# Designing an antibody Fv against MoaD

The target is molybdenum cofactor biosynthesis protein MoaD from Halorhodospira halochloris: MSTTKEHIAVYIEFFGAFREYGTGVELSLESGCRAEQVKLALESTIGSGAANLLTHSVLADEEQILGPDWQLDKPAHLAILPPVSGG

The starting antibody Fv is: VH: QVQLVQSGGEVKKPGASVKVSCKASGYTSTDTTISWVRQAPGQGLEWMGWIIPKVGTTKYAQKVQGRVSMTIDTHTSTANMELRSLRSDDTAVYYCAKKVSDGDSDSEDEHMYVWGQGTTVTVSS VL: DVVMTQSPLSLPVTLGQPASISCRSSQSFLFRDGDTYLSWFQQRPGQSPRRLIYKLDKRFSGVPDRFSGSGSGTDFTLKISRVEAEDVGVYYCMQRYRSLRTFGGGTKVEIK

Structure prediction before any mutation:
Amino acid sequence: MSTTKEHIAVYIEFFGAFREYGTGVELSLESGCRAEQVKLALESTIGSGAANLLTHSVLADEEQILGPDWQLDKPAHLAILPPVSGG
Amino acid sequence: QVQLVQSGGEVKKPGASVKVSCKASGYTSTDTTISWVRQAPGQGLEWMGWIIPKVGTTKYAQKVQGRVSMTIDTHTSTANMELRSLRSDDTAVYYCAKKVSDGDSDSEDEHMYVWGQGTTVTVSS
Amino acid sequence: DVVMTQSPLSLPVTLGQPASISCRSSQSFLFRDGDTYLSWFQQRPGQSPRRLIYKLDKRFSGVPDRFSGSGSGTDFTLKISRVEAEDVGVYYCMQRYRSLRTFGGGTKVEIK
Repeated sequence: MSTTKEHIAVYIEFFGAFREYGTGVELSLESGCRAEQVKLALESTIGSGAANLLTHSVLADEEQILGPDWQLDKPAHLAILPPVSGG
Repeated sequence: QVQLVQSGGEVKKPGASVKVSCKASGYTSTDTTISWVRQAPGQGLEWMGWIIPKVGTTKYAQKVQGRVSMTIDTHTSTANMELRSLRSDDTAVYYCAKKVSDGDSDSEDEHMYVWGQGTTVTVSS
Repeated sequence: DVVMTQSPLSLPVTLGQPASISCRSSQSFLFRDGDTYLSWFQQRPGQSPRRLIYKLDKRFSGVPDRFSGSGSGTDFTLKISRVEAEDVGVYYCMQRYRSLRTFGGGTKVEIK
């Protein structure tokens, strides 16, 4: 059995406050990454100034917010959704 | 079986605003989108936007950007779509639609898209 | 913006015969993930629409197996292998690309 993990392309579309960092970004991440690991990689890419915003933000796919059991197993298009102010 | 129940039809004058509500008859996940789609008389479907109830994040179609607001009342689990500065070409049936799941399964085969009954908005002088 | 063009606009069909509806997009939707986010909807007369097909070729629960989707690049097809009376209505393709959605103009299926 191979223990070498492949890297998978993930595009992350930016919403709300994240638009200060552009429209989106493509990341290359290890197979098996969970949503929290994707958020950490995003922080590394856009800068530590986004750490607090990312803590309060969620990742979603084309239909729904990613659940706790989600794992990166194929190329993906995701959205990073900050909380809506006033809420 | 979950149903989406929309508010009743309305007649409005140009320049007014309209608010259409959409409420599920039972539990639905706040993690999945609610989409709003309209259909002018004799015409096809036009996507207006979506909202994710849990976080309140929205995306609007460019044609209605700036005139539309989509919100969720979390206490009543009611989605609202407000369209402002109405024009005669906003006359349409307005639908809400939502992905509904009855369990913890992530299977696409188990998820059903449910549409509301539609709300007729007529804009005339 | 993506434009979705359907053909034909009207499709008279004979009961029991196959029917085919085309949908063409103005832009290619091939993602790096290999998925094509194209759906097909049916709207029977006087009813709200319902989704038949998602992700190009996957049927929702309760959709008869006589409905099938296919295609690649910018060209997509919905097929009905044996048309039944209940299949009368307007059919729409919809492309989901990132956070945006665009419907085609519709194809009216009617019994001749």

The site on the target includes an acidic loop, D61 to I65, nonpolar F15 and L81, and polar E13, E26, K74 and H77. Antibody positions are numbered sequentially along each chain. All structures and outcomes here come from modelling, and none has been checked by experiment. Each design mutates the reference, the best design so far, and is compared with it.

## 1. Heavy-chain 113

What follows from Y to F at heavy-chain position 113, in CDR-H3?

The mutation is predicted to be tolerated, and the reference stays. Y113 hydrogen-bonds to the target's E63 and rests against it, whereas F, lacking the hydroxyl, only grazes it. That bond appears dispensable.

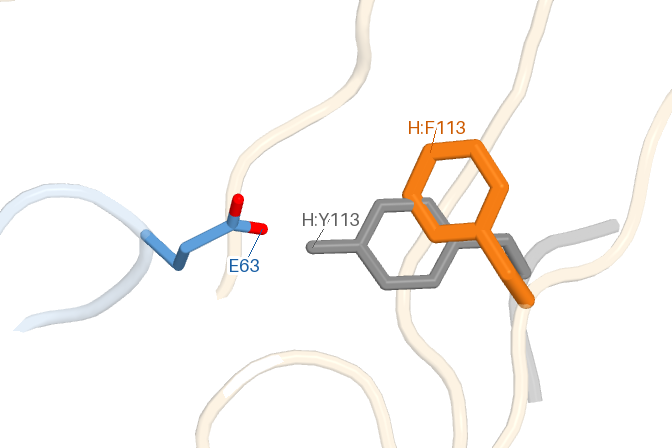
Heavy-chain Y to F at position 113 beside target E63, with the old side chain gray, the new one orange and target residues blue. The close-ups each come from a single predicted structure, whose polar contacts are dashed; the text follows the consensus of the predictions, so the two can differ.

## 2. Heavy-chain 33 and light-chain 37

How do T to R at heavy-chain position 33 (CDR-H1) and Y to W at light-chain position 37 (CDR-L1) fare together?

Predicted affinity rises sharply, and this design becomes the reference. T33 lies against the target's E63, bonded backbone to backbone. R33 instead hydrogen-bonds to the backbone of target D61 and E62 and leans on E62. Y37 touches only E62, while the larger W also covers E63.

A positive side chain and a broad ring plausibly suit this acidic loop, though neither can be credited alone. Elsewhere, heavy-chain V55 gains contact with target L81.

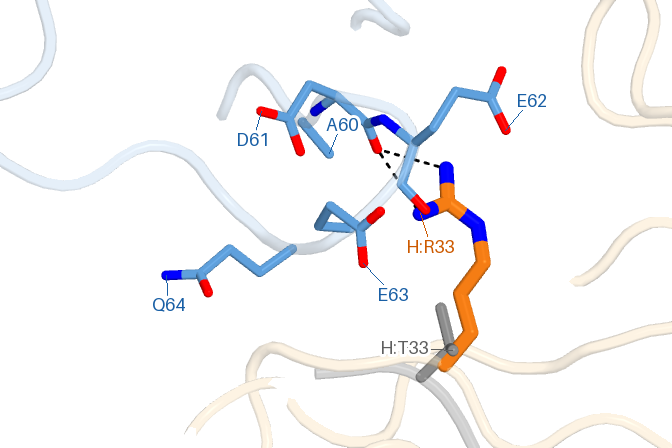
Heavy-chain T to R at position 33, with target A60 through Q64.

## 3. Heavy-chain 55

What does V to K at heavy-chain position 55, in CDR-H2, do?

It is predicted to be severely damaging, so V stays. V55 sits against the target's L81, while the mutant cannot be placed reliably on the target. A charge is probably costly on this nonpolar patch, but the new contacts are unknown.

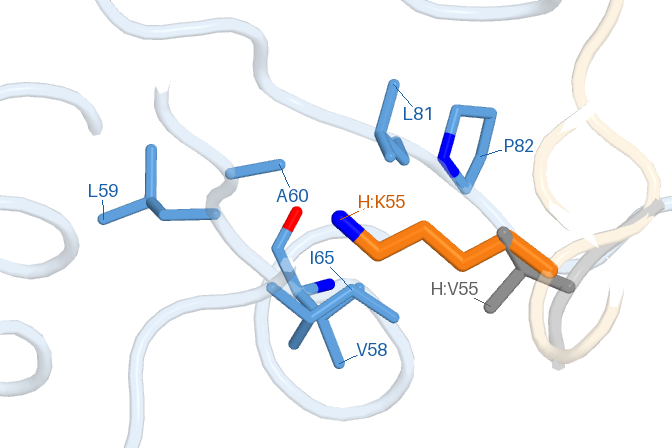
Heavy-chain V to K at position 55, laid onto the earlier design's pose, with target V58, L59, A60, I65, L81 and P82.

## 4. Light-chain 35

How does D to E at light-chain position 35, in CDR-L1, compare?

Predicted affinity holds about level, and D is kept. D35 forms a salt bridge with the target's K74, but the longer E finds no lasting partner. Light-chain K55 also ceases to sit near K74, so reduced repulsion may offset the loss.

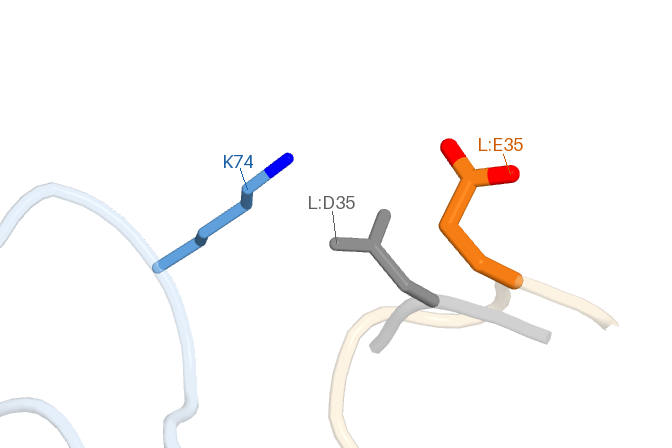
Light-chain D to E at position 35, with target K74.

## 5. Heavy-chain 58 and light-chain 101

What comes of pairing T to V at heavy-chain position 58 (CDR-H2) with R to K at light-chain position 101 (CDR-L3)?

The pair is predicted to impair binding greatly and is dropped. T58 and V58 alike only brush the target's F15. R101 forms a salt bridge with target E62, which K fails to maintain despite its matching charge. Arginine's longer reach and forked tip may matter, although the heavy-chain mutation could share the blame.

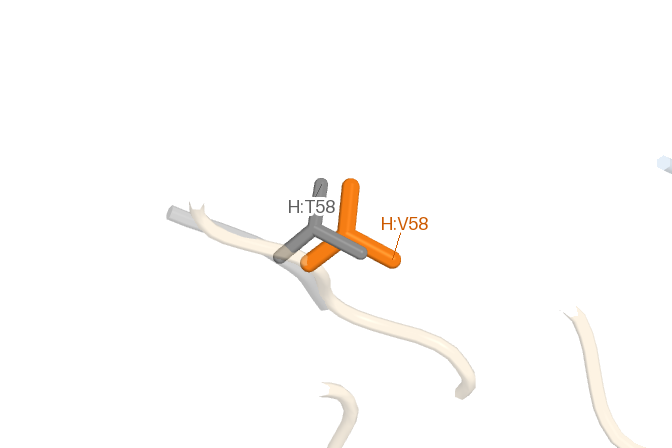
Heavy-chain T to V at position 58, with no target residue close enough to draw.

## 6. Heavy-chain 31

What is the effect of D to S at heavy-chain position 31, in CDR-H1?

This mutation is predicted to improve binding and joins the reference. Either residue touches the target's I65 and bonds to it backbone to backbone. Heavy-chain D102 now meets target Q64, and light-chain R98 meets target Y11. With the local contacts preserved, the benefit may come from removing a negative charge near an acidic loop.

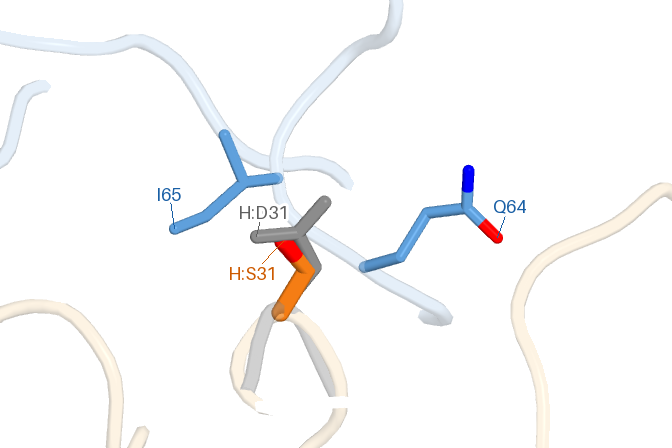
Heavy-chain D to S at position 31, with target Q64 and I65.

## 7. Heavy-chain 99 and light-chain 98

Where do K to P at heavy-chain position 99 (CDR-H3) and R to G at light-chain position 98 (CDR-L3) lead?

Predicted affinity falls steeply, and neither is kept. P loses K99's salt bridge with the target's E63. R98 lies against target Y11 and H77, whereas G merely skims E13, E62 and H77. A new salt bridge from light-chain R96 to target E62 does not make up the difference. Lost positive charge and altered loop flexibility are possible causes, and the mutations' shares are unresolved.

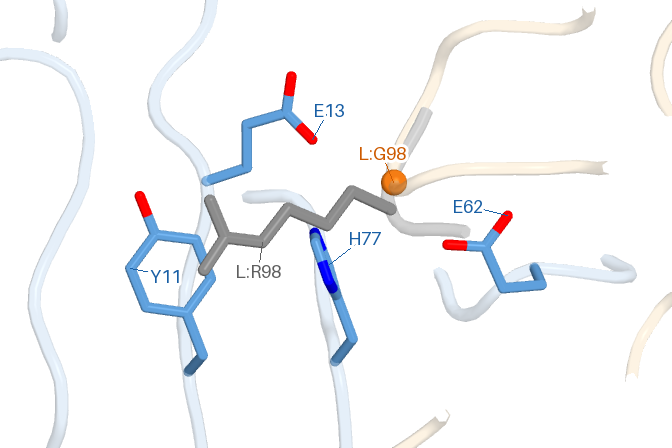
Light-chain R to G at position 98, with target Y11, E13, E62 and H77.

## 8. Heavy-chain 101

What happens with S to Y at heavy-chain position 101, in CDR-H3?

The mutation is predicted to be damaging, so S remains. S101 has no persistent target contact, and Y only grazes target Q64. Meanwhile, heavy-chain D102 loses its contact with Q64, G103 its backbone hydrogen bond to Q64, and K59 its salt bridge with target E13. The bulky ring may displace its own loop.

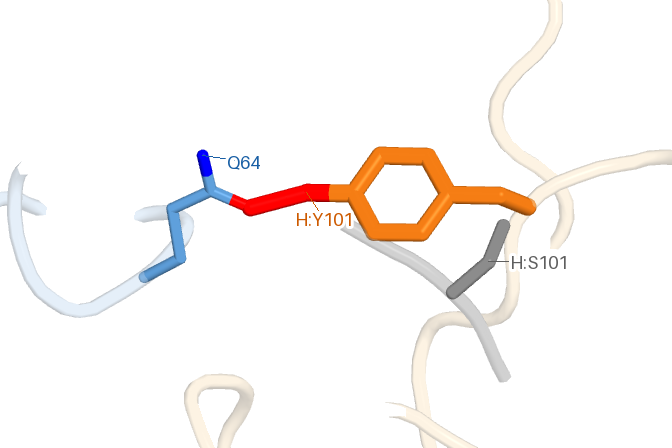
Heavy-chain S to Y at position 101, with target Q64.

## 9. Heavy-chain 56

How does G to N at heavy-chain position 56, in CDR-H2, turn out?

Predicted affinity falls, leaving the reference unchanged. G56 lightly touches the target's V84, and N makes no lasting contact. So small a change at the interface explains little. The loop may depend on glycine's backbone freedom.

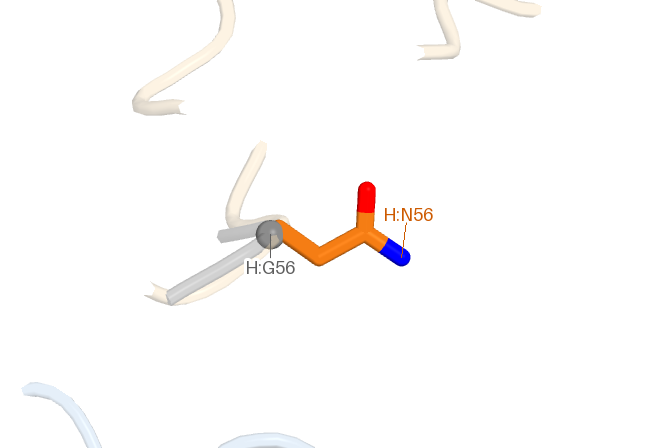
Heavy-chain G to N at position 56, with no target residue close enough to draw.

## 10. Heavy-chain 56 again

And G to Y at heavy-chain position 56?

This too is predicted to impair binding, and G stays. Despite its size, Y brushes the target's V84 as lightly as G does. The similar result for such different side chains suggests that glycine's conformation or small size matters here.

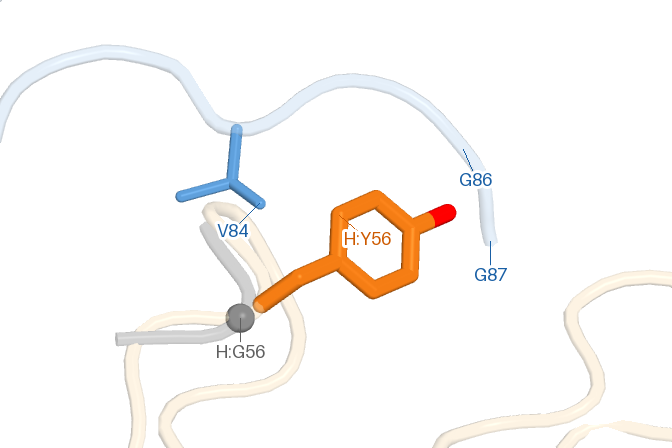
Heavy-chain G to Y at position 56, with target V84, G86 and G87.

## 11. Heavy-chain 102 and 113

What results from D to T at position 102 with Y to I at position 113, both in heavy-chain CDR-H3?

The combination is predicted to be damaging and is set aside. D102 rests on the target's Q64 and Y113 hydrogen-bonds to target E63, but neither replacement holds a contact. Heavy-chain G103 also loses its bond to Q64. Since F is tolerated at 113, the missing hydroxyl seems an insufficient explanation. Losing the ring, or adding residues that branch close to the backbone, may reshape the loop.

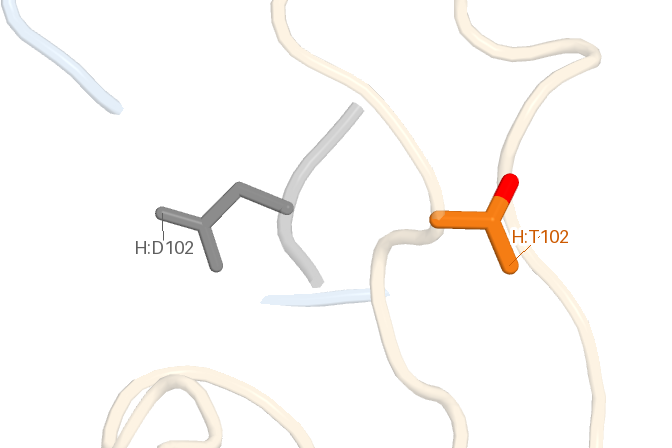
Heavy-chain D to T at position 102, with the old binder laid onto the new pose and no target residue close enough to draw.

## 12. Heavy-chain 102

What about D to A at heavy-chain position 102, on its own?

Predicted binding is essentially unchanged, and the reference keeps D. A rests against the target's Q64 just as D does, so the carboxylate seems unnecessary. Losing that charge is therefore unlikely to explain design 11.

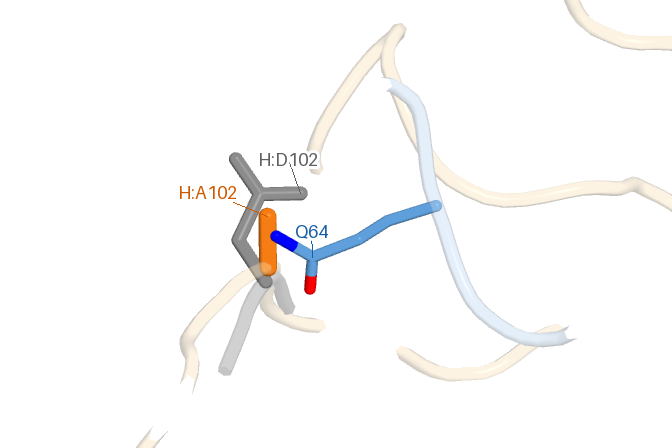
Heavy-chain D to A at position 102, with target Q64.

## 13. Heavy-chain 31 and light-chain 37

How do S to L at heavy-chain position 31 and W to R at light-chain position 37 compare with the reference?

Together they lower predicted affinity, so S and W stay. L31 preserves the backbone bond and contact with the target's I65. R37 trades W's coverage of target E62 and E63 for a salt bridge with E62. Heavy-chain V55 loses target L81, and heavy-chain K59 loses its salt bridge with target E13. The ring may be worth more than another charge, though L31 could also be responsible.

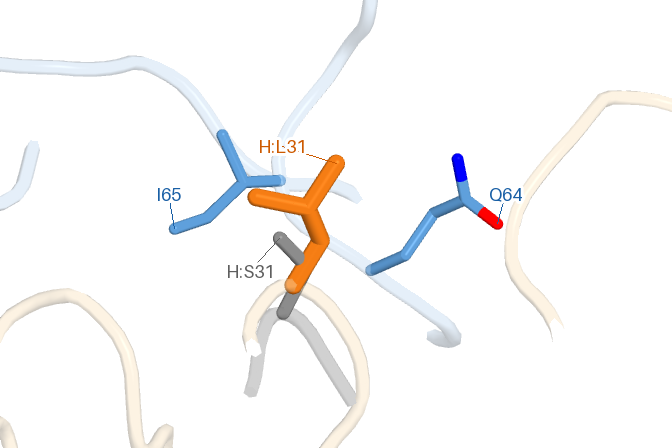
Heavy-chain S to L at position 31, with target Q64 and I65.

## 14. Light-chain 96

What does R to V at light-chain position 96, in CDR-L3, bring?

The mutation is predicted to be advantageous and enters the reference. R96 forms a salt bridge with the target's E63, whereas V nestles against target E62. Light-chain G34 gains a backbone bond with target P75, D35 settles against target K74, and R101 bonds to the backbone of target E62. The smaller residue may let the light chain seat more closely, outweighing the lost salt bridge.

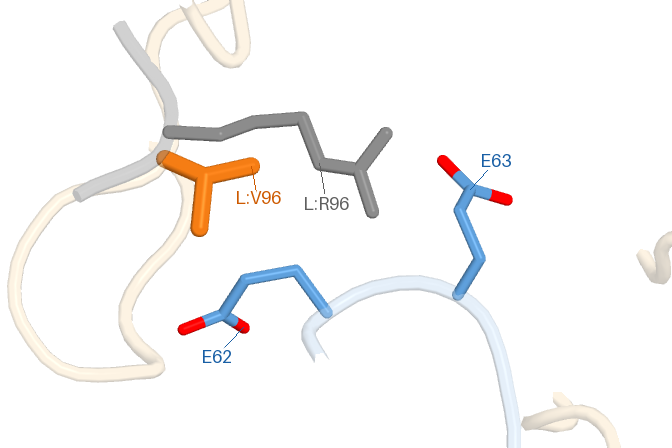
Light-chain R to V at position 96, with target E62 and E63.

## 15. Heavy-chain 55 again

What follows from V to I at heavy-chain position 55?

It is predicted to be tolerated without a clear gain, so V stays. V55 touches the target's L81. I also reaches target V58, P82 and P83 and bonds backbone to backbone with V84. These contacts do not explain the level result, but alongside design 3 it suggests a preference for nonpolar residues.

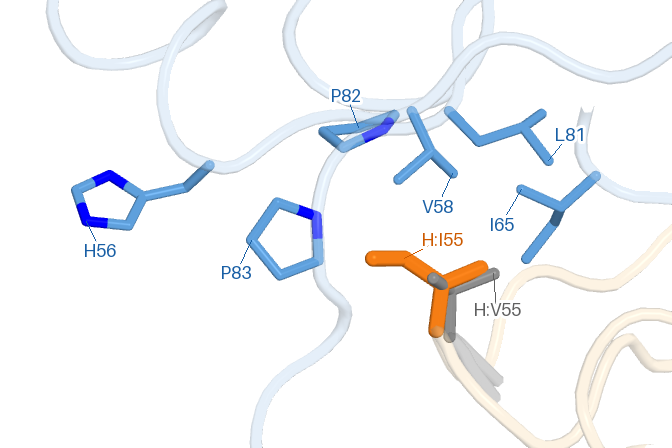
Heavy-chain V to I at position 55, with target H56, V58, I65, L81, P82 and P83.

## What this target wants

The best design overall is design 14: VH: QVQLVQSGGEVKKPGASVKVSCKASGYTSTSTRISWVRQAPGQGLEWMGWIIPKVGTTKYAQKVQGRVSMTIDTHTSTANMELRSLRSDDTAVYYCAKKVSDGDSDSEDEHMYVWGQGTTVTVSS VL: DVVMTQSPLSLPVTLGQPASISCRSSQSFLFRDGDTWLSWFQQRPGQSPRRLIYKLDKRFSGVPDRFSGSGSGTDFTLKISRVEAEDVGVYYCMQVYRSLRTFGGGTKVEIK

It carries heavy-chain S31 and R33 and light-chain W37 and V96. Its interface is modelled with confidence, and its predicted affinity is far above that of the start.

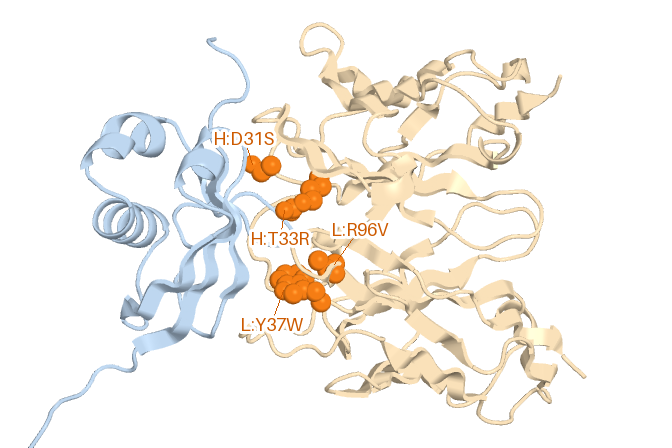
The final complex, with the target pale blue, the binder pale orange and side chains that differ from the start as orange spheres.

At the target's acidic loop, the predictions favor heavy-chain R33 together with light-chain W37, a compact nonpolar residue at light-chain 96, and small, neutral S at heavy-chain 31. They also support keeping light-chain R101 and R98 and heavy-chain K99, though these are changed only in paired mutations.

On the nonpolar patch, they favor V or I at heavy-chain 55 against target L81. Heavy-chain W50 and T57 cover target F15, while I52 and K54 meet target I65. Heavy-chain K59 and light-chain R32 pair with target E13 and E26. These supporting positions are never varied.

The predictions argue against K at heavy-chain 55, replacing heavy-chain G56, and a bulky ring at heavy-chain 101. An extra contact or salt bridge does not by itself raise predicted affinity, and how the surrounding loops fit appears to matter as much.